The target is Sfp, the 4'-phosphopantetheinyl transferase of Bacillus subtilis. The site combines helices, loops and short stretches of strand, with aromatic and aliphatic side chains set among charged ones.

Target sequence: MKIYGIYMDRPLSQEENERFMSFISPEKREKCRRFYHKEDAHRTLLGDVLVRSVISRQYQLDKSDIRFSTQEYGKPCIPDLPDAHFNISHSGRWVICAFDSQPIGIDIEKTKPISLEIAKRFFSKTEYSDLLAKDKDEQTDYFYHLWSMKESFIKQEGKGLSLPLDSFSVRLHQDGQVSIELPDSHSPCYIKTYEVDPGYKMAVCAAHPDFPEDITMVSYEELL

The starting baseline, a 74-residue minibinder: MDIIKRFLELSAKYYANRDNPDELEKIKNELKEVLDYLAEHYDDQYARKLRYSQLALEDGDLDVAVELAGFIVF

Folding the sequences together gives this model.
Amino acid sequence: MKIYGIYMDRPLSQEENERFMSFISPEKREKCRRFYHKEDAHRTLLGDVLVRSVISRQYQLDKSDIRFSTQEYGKPCIPDLPDAHFNISHSGRWVICAFDSQPIGIDIEKTKPISLEIAKRFFSKTEYSDLLAKDKDEQTDYFYHLWSMKESFIKQEGKGLSLPLDSFSVRLHQDGQVSIELPDSHSPCYIKTYEVDPGYKMAVCAAHPDFPEDITMVSYEELL
Amino acid sequence: MDIIKRFLELSAKYYANRDNPDELEKIKNELKEVLDYLAEHYDDQYARKLRYSQLALEDGDLDVAVELAGFIVF
Repeated sequence: MKIYGIYMDRPLSQEENERFMSFISPEKREKCRRFYHKEDAHRTLLGDVLVRSVISRQYQLDKSDIRFSTQEYGKPCIPDLPDAHFNISHSGRWVICAFDSQPIGIDIEKTKPISLEIAKRFFSKTEYSDLLAKDKDEQTDYFYHLWSMKESFIKQEGKGLSLPLDSFSVRLHQDGQVSIELPDSHSPCYIKTYEVDPGYKMAVCAAHPDFPEDITMVSYEELL
Repeated sequence: MDIIKRFLELSAKYYANRDNPDELEKIKNELKEVLDYLAEHYDDQYARKLRYSQLALEDGDLDVAVELAGFIVF
């Protein structure tokens, strides 16, 4: 299992943007042009190039020769490399990616003030009760821990909305361990949180417990 | 048209008109158009998260739909 992160400490230069755009598909270039905010386009572009760069090195392929597709529920994949599992997330200044030989999911969320009505609508009764039991100044952070952990699991499963968020329960324990409860017999899955930035919550869900201690940081220069 | 600006305007209009059923129905219809556009034109990460907002909107839960789209998209 390998986990990479880009921290967007500055905007892409015009030259960097043009070089990165040259690596991606014409279809993805068009999607990047449709974003109204330059930052959204840059996050999407960097996520694509990050995956291309890692796969290019591992399989000795040119970045531009890697062809992405989508699975039934929209999860990106590389059909020519069916054993190359990956997942992408971005929020705020972070772009992250996870790679494994088995299905993997990753999620990062910039923390913001939020209504607990979202948790009431989408989380399990157990999770909502846990959230309400937190002190008010801890509730936002715990909401984003739950959200990122649940999202990482859904993305690892690759079943989209066919797996309701309230059909399973996650819990972050004080020792940093994560437990997951499922209604039916399920193959083992494991969730780890990463503290990459105080203003963010991040989680990874995988089919085995061999999580790296830390993520690997990647600079814009390393992607060129 | 800036779809993000249109969403921000709808969000403000929603909070200003919470007690007006006729305005809420107009906002719901416009919000559906905005969410459908965002879900189609953004990458899989944004598109999937926006589907939770669409699900809340289909259930008539405008509070959750508006707030969720605001946190997922921005």

Every structure and outcome here is computed, and none has been confirmed by experiment. Substitutions always refer to the binder.

## Design 1

Problem: Loop residue Gln45 touches target Ser89 and hydrogen-bonds to the His90 backbone; terminal Phe74 grazes target Lys112. Is Gln45His + Phe74Asp predicted to bind more strongly than the baseline, or more weakly?

Solution: Neither; predicted binding is equivalent, so the baseline stays. His45 moves against target Ile88 and Asp74 has no lasting partner, suggesting that the old contacts are replaceable.

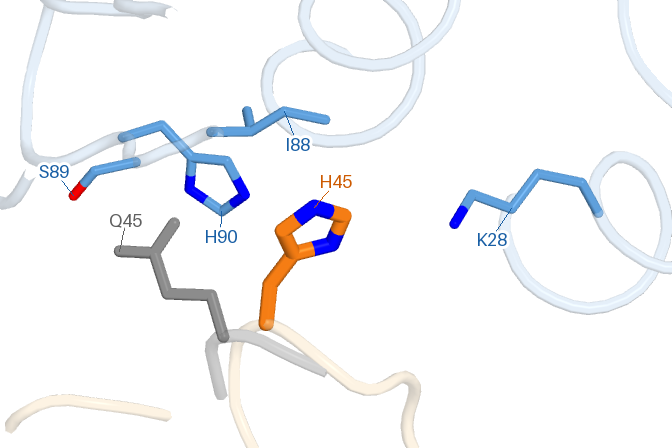
Gln45His near target Ile88, Ser89 and His90, with the old side chain gray, the new orange and the target's residues blue. Here and below, any dashes link polar atoms that lie close in one sampled model; the text counts only contacts that most of the models share.

## Design 2

Problem: Binder Ile4 and Tyr42 touch target Tyr36 and Phe35 respectively, Arg48 pairs with target Glu151, and Phe71 lies along target Lys112 to Ile114. What binding change is expected from Ile4Ala + Tyr42Ile + Arg48Gln + Phe71Arg?

Solution: None. The salt bridge goes, but Arg71 hydrogen-bonds to target Tyr144 and the Pro113 backbone, perhaps compensating.

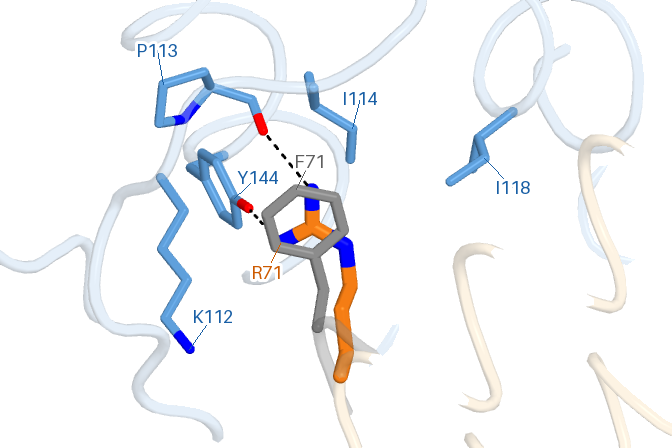
Phe71Arg beside target Pro113, Ile114 and Tyr144.

## Design 3

Problem: Binder Tyr52 (helix 3) and Leu68 (helix 4) share the target's hydrophobic patch around Phe122 and Trp147. Leu55 skims its edge, and Leu38 makes no stable contact. Is weaker binding expected from Leu38Ile + Tyr52Ala + Leu55Gln + Leu68Ile?

Solution: No, comparable binding is expected. Ala52 keeps only target Phe122, and Ile68 only target Ile118. The binder shifts, and a new salt bridge from its Glu40 to target Arg34 may offset the lost packing.

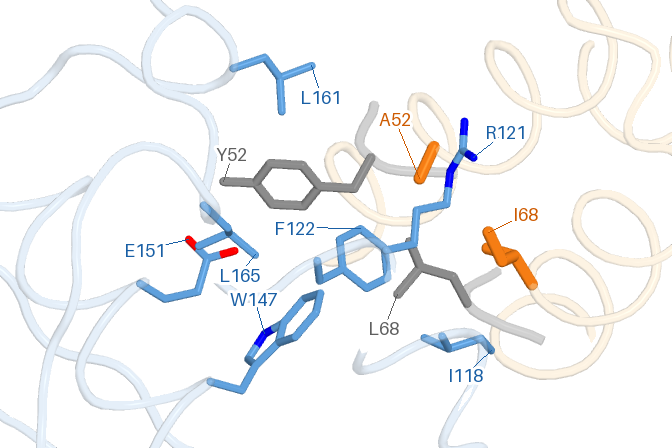
Tyr52Ala + Leu68Ile near target Ile118, Phe122 and Trp147.

## Design 4

Problem: Binder His41 touches target Arg34, Val64 meets target Glu117, Ile118 and Arg121, and Tyr52 and Leu68 cover the patch. What is His41Glu + Tyr52Trp + Val64Trp + Leu68Trp expected to do to engagement?

Solution: Far weaker engagement is predicted. The binder cannot be placed reliably, so there are no contacts to inspect. Three tryptophans plausibly overcrowd the interface, though no single substitution can be blamed.

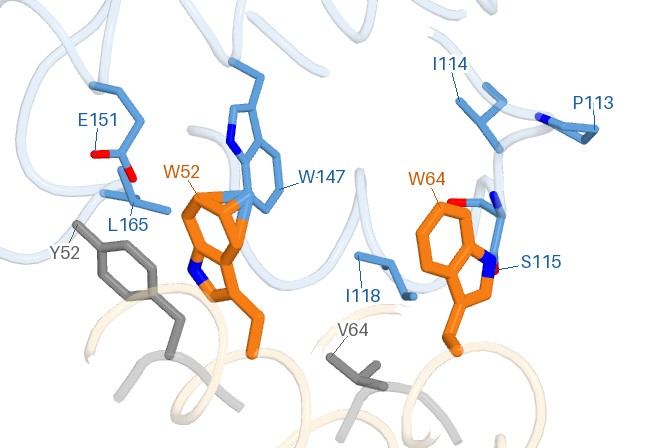
Tyr52Trp + Val64Trp with target Ile118, Trp147 and Glu151.

## Design 5

Problem: Binder Gln45 rests against target Ser89 and His90, while Arg48 sits near target Glu151 and the like-charged Lys155. Is it true that Gln45Asn + Arg48Tyr would leave modelled binding unaffected?

Solution: Yes, predicted binding is essentially unaffected. Tyr48 makes only glancing contacts, but Asn45 hydrogen-bonds to target Ser89 and Lys155, possibly balancing the lost salt bridge.

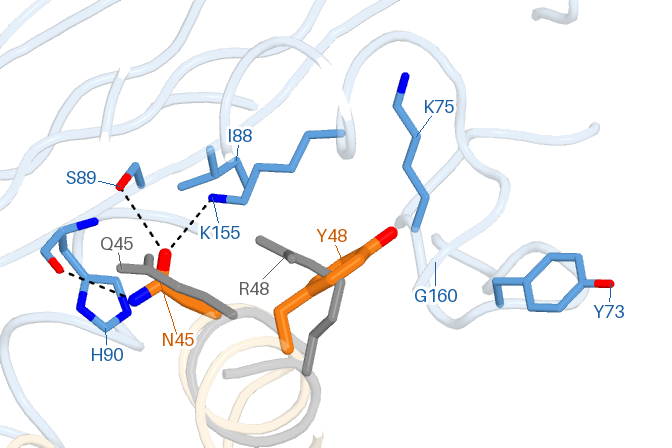
Gln45Asn + Arg48Tyr near target Ser89, His90 and Lys155.

## Design 6

Problem: Binder loop residue Asp44 brushes target Gly74 to Pro76, and Phe74 brushes target Lys112. Is Asp44Glu + Phe74Tyr predicted to be a poorer binder than the baseline?

Solution: No, it is modelled as equivalent. The longer Glu44 settles against target Gly74 and Pro76, while Tyr74 stays peripheral. Both substitutions conserve the chemistry, which probably explains why little changes.

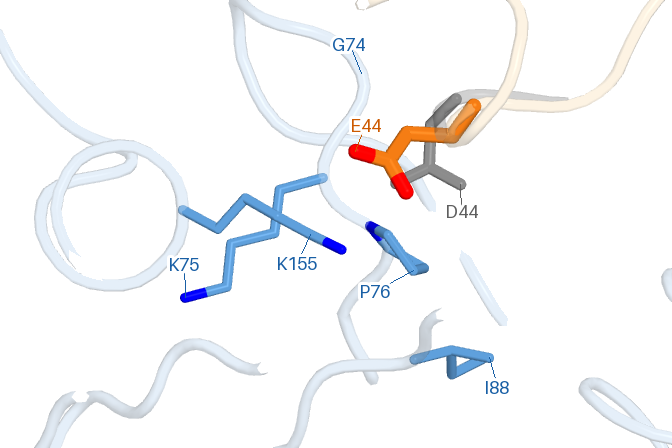
Asp44Glu beside target Gly74, Lys75 and Pro76.

## Design 7

Problem: Binder Asp44 is marginal, whereas Tyr52 nestles among target Phe122, Trp147, Leu161 and Leu165 and hydrogen-bonds to Glu151. Is Asp44Glu + Tyr52Lys expected to be a stronger binder or a weaker one?

Solution: A weaker one, by prediction. Lys52 keeps those hydrophobic neighbours and forms a salt bridge with target Glu151. Since Glu44 is tolerated in design 6, the likely cost is burying lysine's charge.

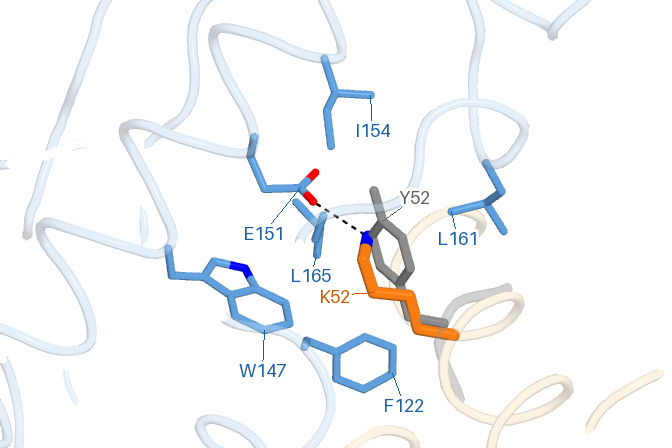
Tyr52Lys among target Phe122, Trp147, Glu151 and Leu165.

## Design 8

Problem: Binder loop residue Asp43 hydrogen-bonds to target Thr44 and His90; Leu68 touches target Ile118, Phe122 and Trp147. What verdict describes the predicted binding consequence of Asp43Ser + Leu68Phe?

Solution: Decline. Ser43 loses hold of the target, Phe68 keeps leucine's neighbours, and the binder shifts. Either the lost hydrogen bonds or the bulkier ring could be responsible.

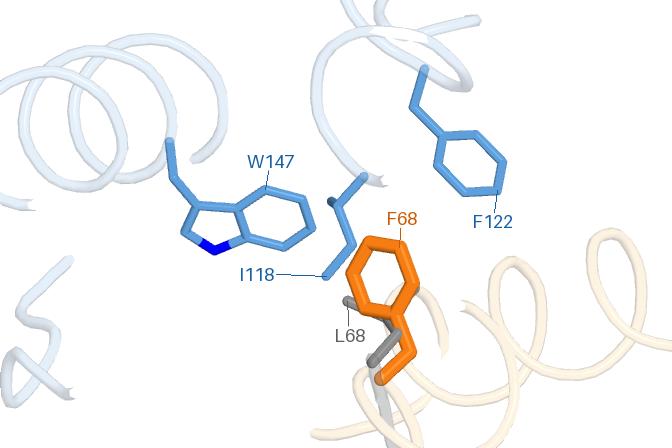
Leu68Phe against target Ile118, Phe122 and Trp147.

## Design 9

Problem: Binder His41, in helix 2, leans on target Arg34, and Leu68 spans the patch. Is His41Trp + Leu68Val expected to bind less well?

Solution: Yes, slightly weaker binding is predicted. Trp41 retains target Arg34, while Val68 reaches only target Ile118. Shorter reach may matter, although Ile68 loses the same contacts in design 3 without a net penalty.

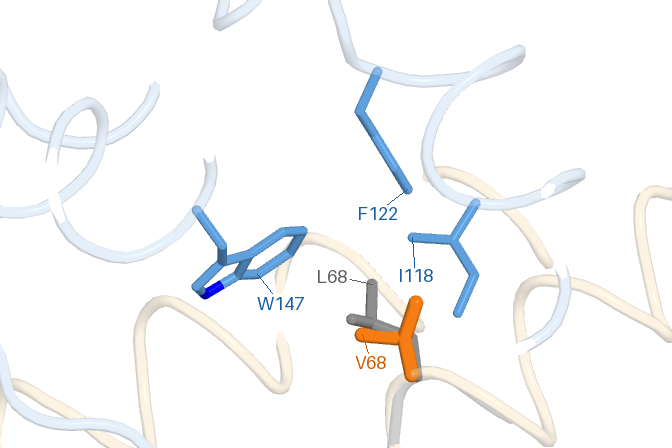
Leu68Val with target Ile118, Phe122 and Trp147.

## Design 10

Problem: Binder Met1 has no regular partner, Tyr52 occupies the patch, Glu67 touches target Ser115 and Ile118, and Phe71 follows the target's Lys112 loop. How would Met1Trp + Tyr52Ile + Glu67His + Phe71Leu affect modelled engagement?

Solution: Weaker engagement is predicted. Trp1 finds target Tyr36, and His67 and Leu71 hold the loop, but Ile52 loses target Glu151 and Leu161. Since design 3 tolerates alanine there, those losses alone do not explain the result.

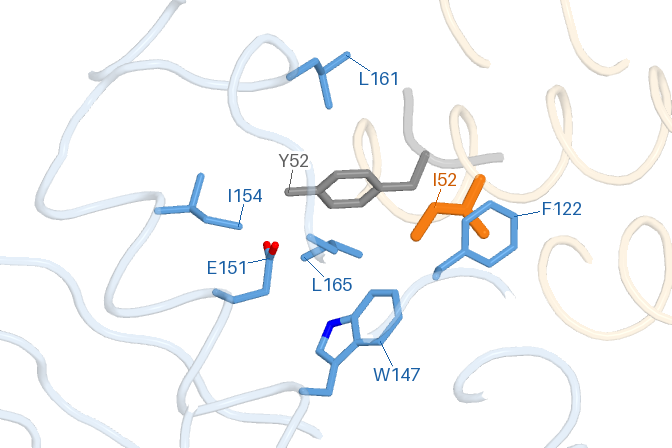
Tyr52Ile near target Phe122, Trp147, Glu151 and Leu161.

## Design 11

Problem: Binder Ile4, in helix 1, touches target Tyr36; Ala56, in helix 3, scarcely reaches target Phe122. Is it true that Ile4Thr + Ala56Val would leave predicted binding unaffected?

Solution: Yes, computed binding is about the same. Val56 gains packing against target Arg121 and Phe122 while Thr4 loosens from target Tyr36, so the effects may cancel.

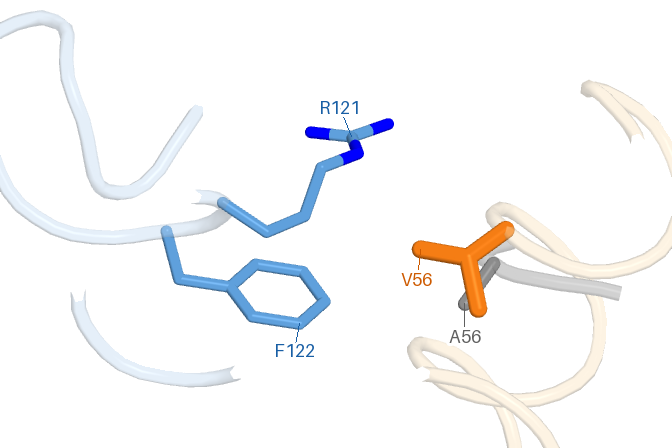
Ala56Val beside target Arg121 and Phe122.

## Design 12

Problem: Binder loop residue Tyr42 rests on target Phe35, and Leu55 skims target Arg121 and Phe122. Is Tyr42Phe + Leu55Glu modelled as a poorer binder than the baseline, still the starting sequence?

Solution: No, it is predicted to bind better and becomes the baseline. Phe42 lies against target Tyr36 and His37, and the Glu55 backbone hydrogen-bonds to target Arg121. Resettling the ring and adding negative charge near that arginine could each help.

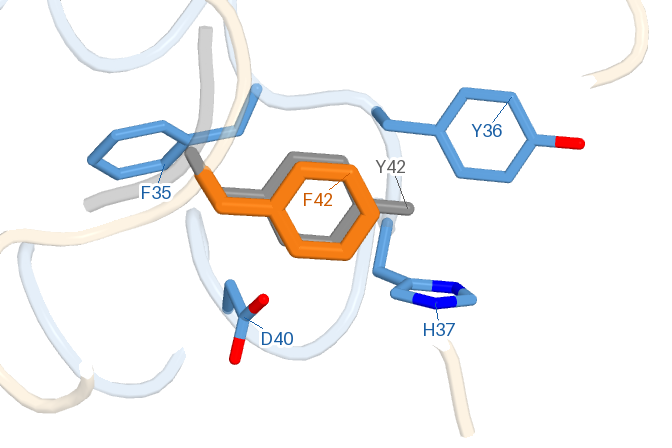
Tyr42Phe near target Phe35, Tyr36 and His37, with the old binder laid onto the new pose.

## Design 13

Problem: Binder Ile4 touches target Tyr36. In helix 4, Asp63 lacks a stable partner, Glu67 meets target Ser115 and Ile118, and Phe71 meets target Lys112 and Ile114. Is Ile4Val + Asp63Glu + Glu67Ser + Phe71Leu predicted to be a stronger binder or a weaker one?

Solution: A stronger one, as modelled, and all four substitutions carry forward. Glu63 now hydrogen-bonds to target Ser115, Ser67 keeps a bond to that residue's backbone, and Val4 and Leu71 preserve their packing. Glutamate's longer reach may contribute, but its effect is not isolated.

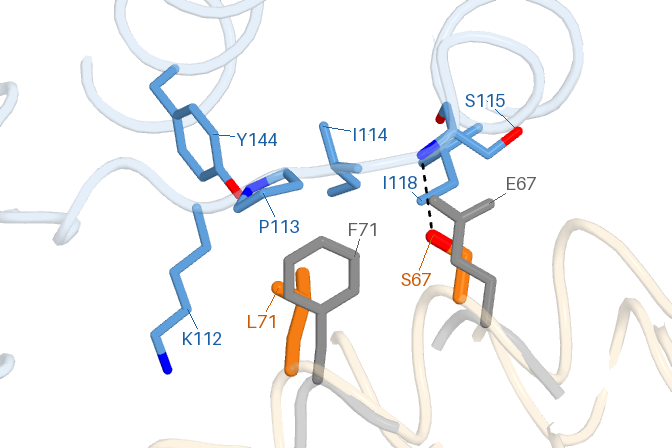
Phe71Leu + Glu67Ser along target Lys112, Ile114 and Ser115.

## Design 14

Problem: In binder helix 2, Asn29 makes no lasting target contact and Tyr37 touches target Tyr36. What is the expected binding consequence of Asn29Pro + Tyr37Phe?

Solution: Improvement. It is slight, and this design becomes the baseline. Phe37 keeps the same partner and Pro29 gains none, so the contacts do not explain it.

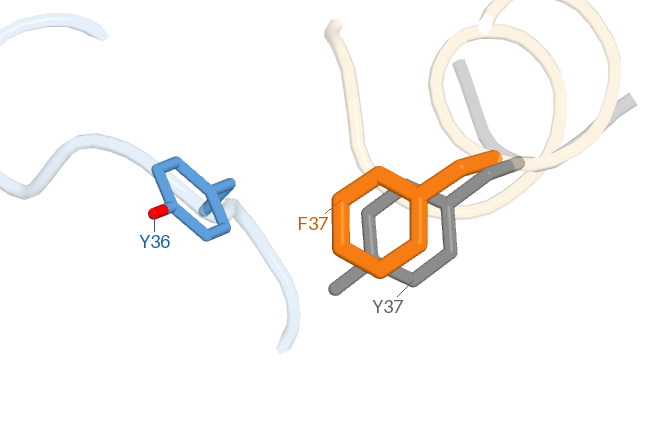
Tyr37Phe against target Tyr36.

## Design 15

Problem: Binder Asp43 now pairs with target Lys31 and touches Phe35, while Glu63 bonds to target Ser115. Is weaker binding expected from Asp43Tyr + Glu63Thr?

Solution: No, comparable binding is predicted, and the baseline stays. Tyr43 lies across target Lys31, Arg34 and Phe35 and hydrogen-bonds to the backbone there; Thr63 touches target Glu117. These contacts may replace those lost.

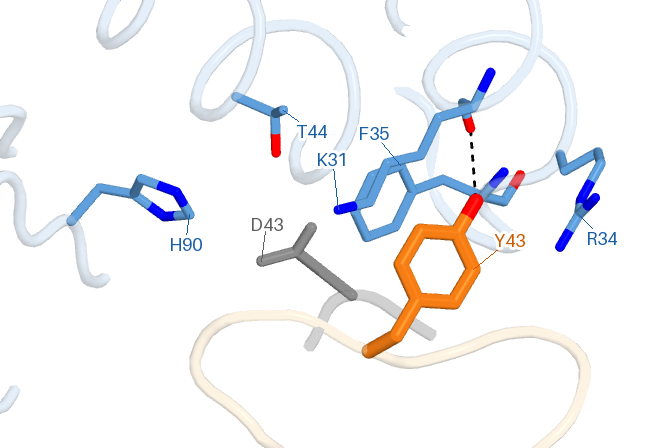
Asp43Tyr beside target Lys31, Arg34 and Phe35.

## Design 16

Problem: Binder Phe42 touches target Tyr36 and His37, and Gln45 hydrogen-bonds to target His90. What is Phe42Tyr + Gln45His expected to do to engagement?

Solution: Essentially no change is predicted, so neither is kept. Tyr42 adds a hydrogen bond to target His37, while His45 touches target His90 without one. This may be an even trade, and it suggests that phenylalanine is not essential at position 42.

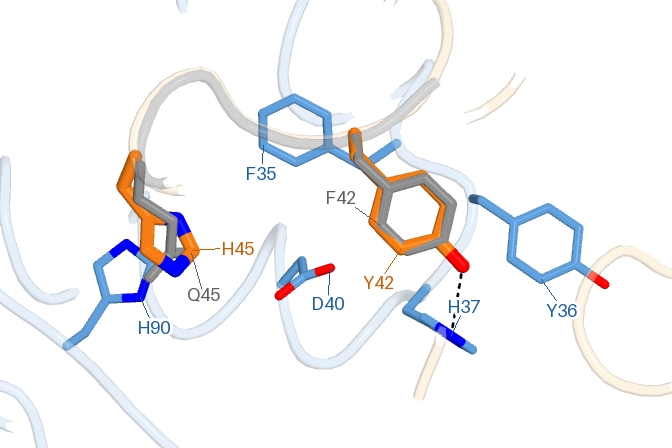
Phe42Tyr + Gln45His near target Tyr36, His37 and His90.

## What the target wants

The best overall is design 14, predicted to bind far better than the start. It carries Ile4Val + Asn29Pro + Tyr37Phe + Tyr42Phe + Leu55Glu + Asp63Glu + Glu67Ser + Phe71Leu.

Final sequence: MDIVKRFLELSAKYYANRDNPDELEKIKPELKEVLDFLAEHFDDQYARKLRYSQEALEDGDLEVAVSLAGLIVF

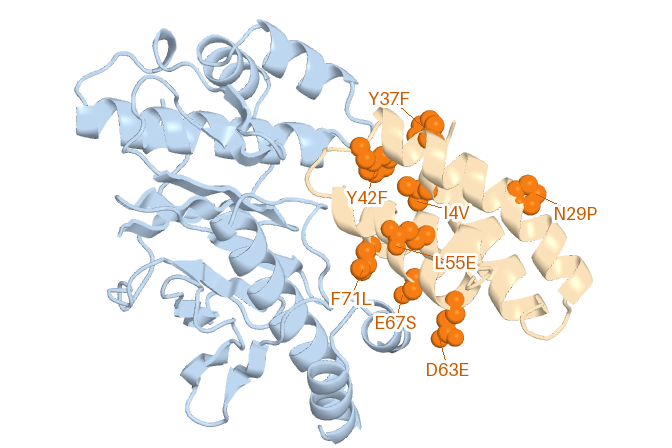
The final complex, with the target pale blue, the binder pale orange and side chains that differ from the start as orange spheres.

The predictions favor keeping binder Tyr52, Val64 and Leu68 on the target's hydrophobic patch of Ile118, Phe122 and Leu165. They also favor aromatic rings at binder positions 37 and 42 against target Tyr36, hydrogen-bonding side chains at 63 and 67 beside target Ser115, and leucine at 71 against target Ile114, although these are assessed only in combinations.

Complementary charges surround that core: binder Asp43 and Asp44 meet target Lys31, Arg48 meets target Glu151, Lys49 meets target Glu109, and Asp59 and Asp61 meet target Arg121. Binder positions 43, 45 and 48 appear flexible when other contacts compensate. The predictions argue against lysine at 52 and several tryptophans crowded onto the patch and, more tentatively, against isoleucine at 52, serine at 43, and phenylalanine or valine at 68.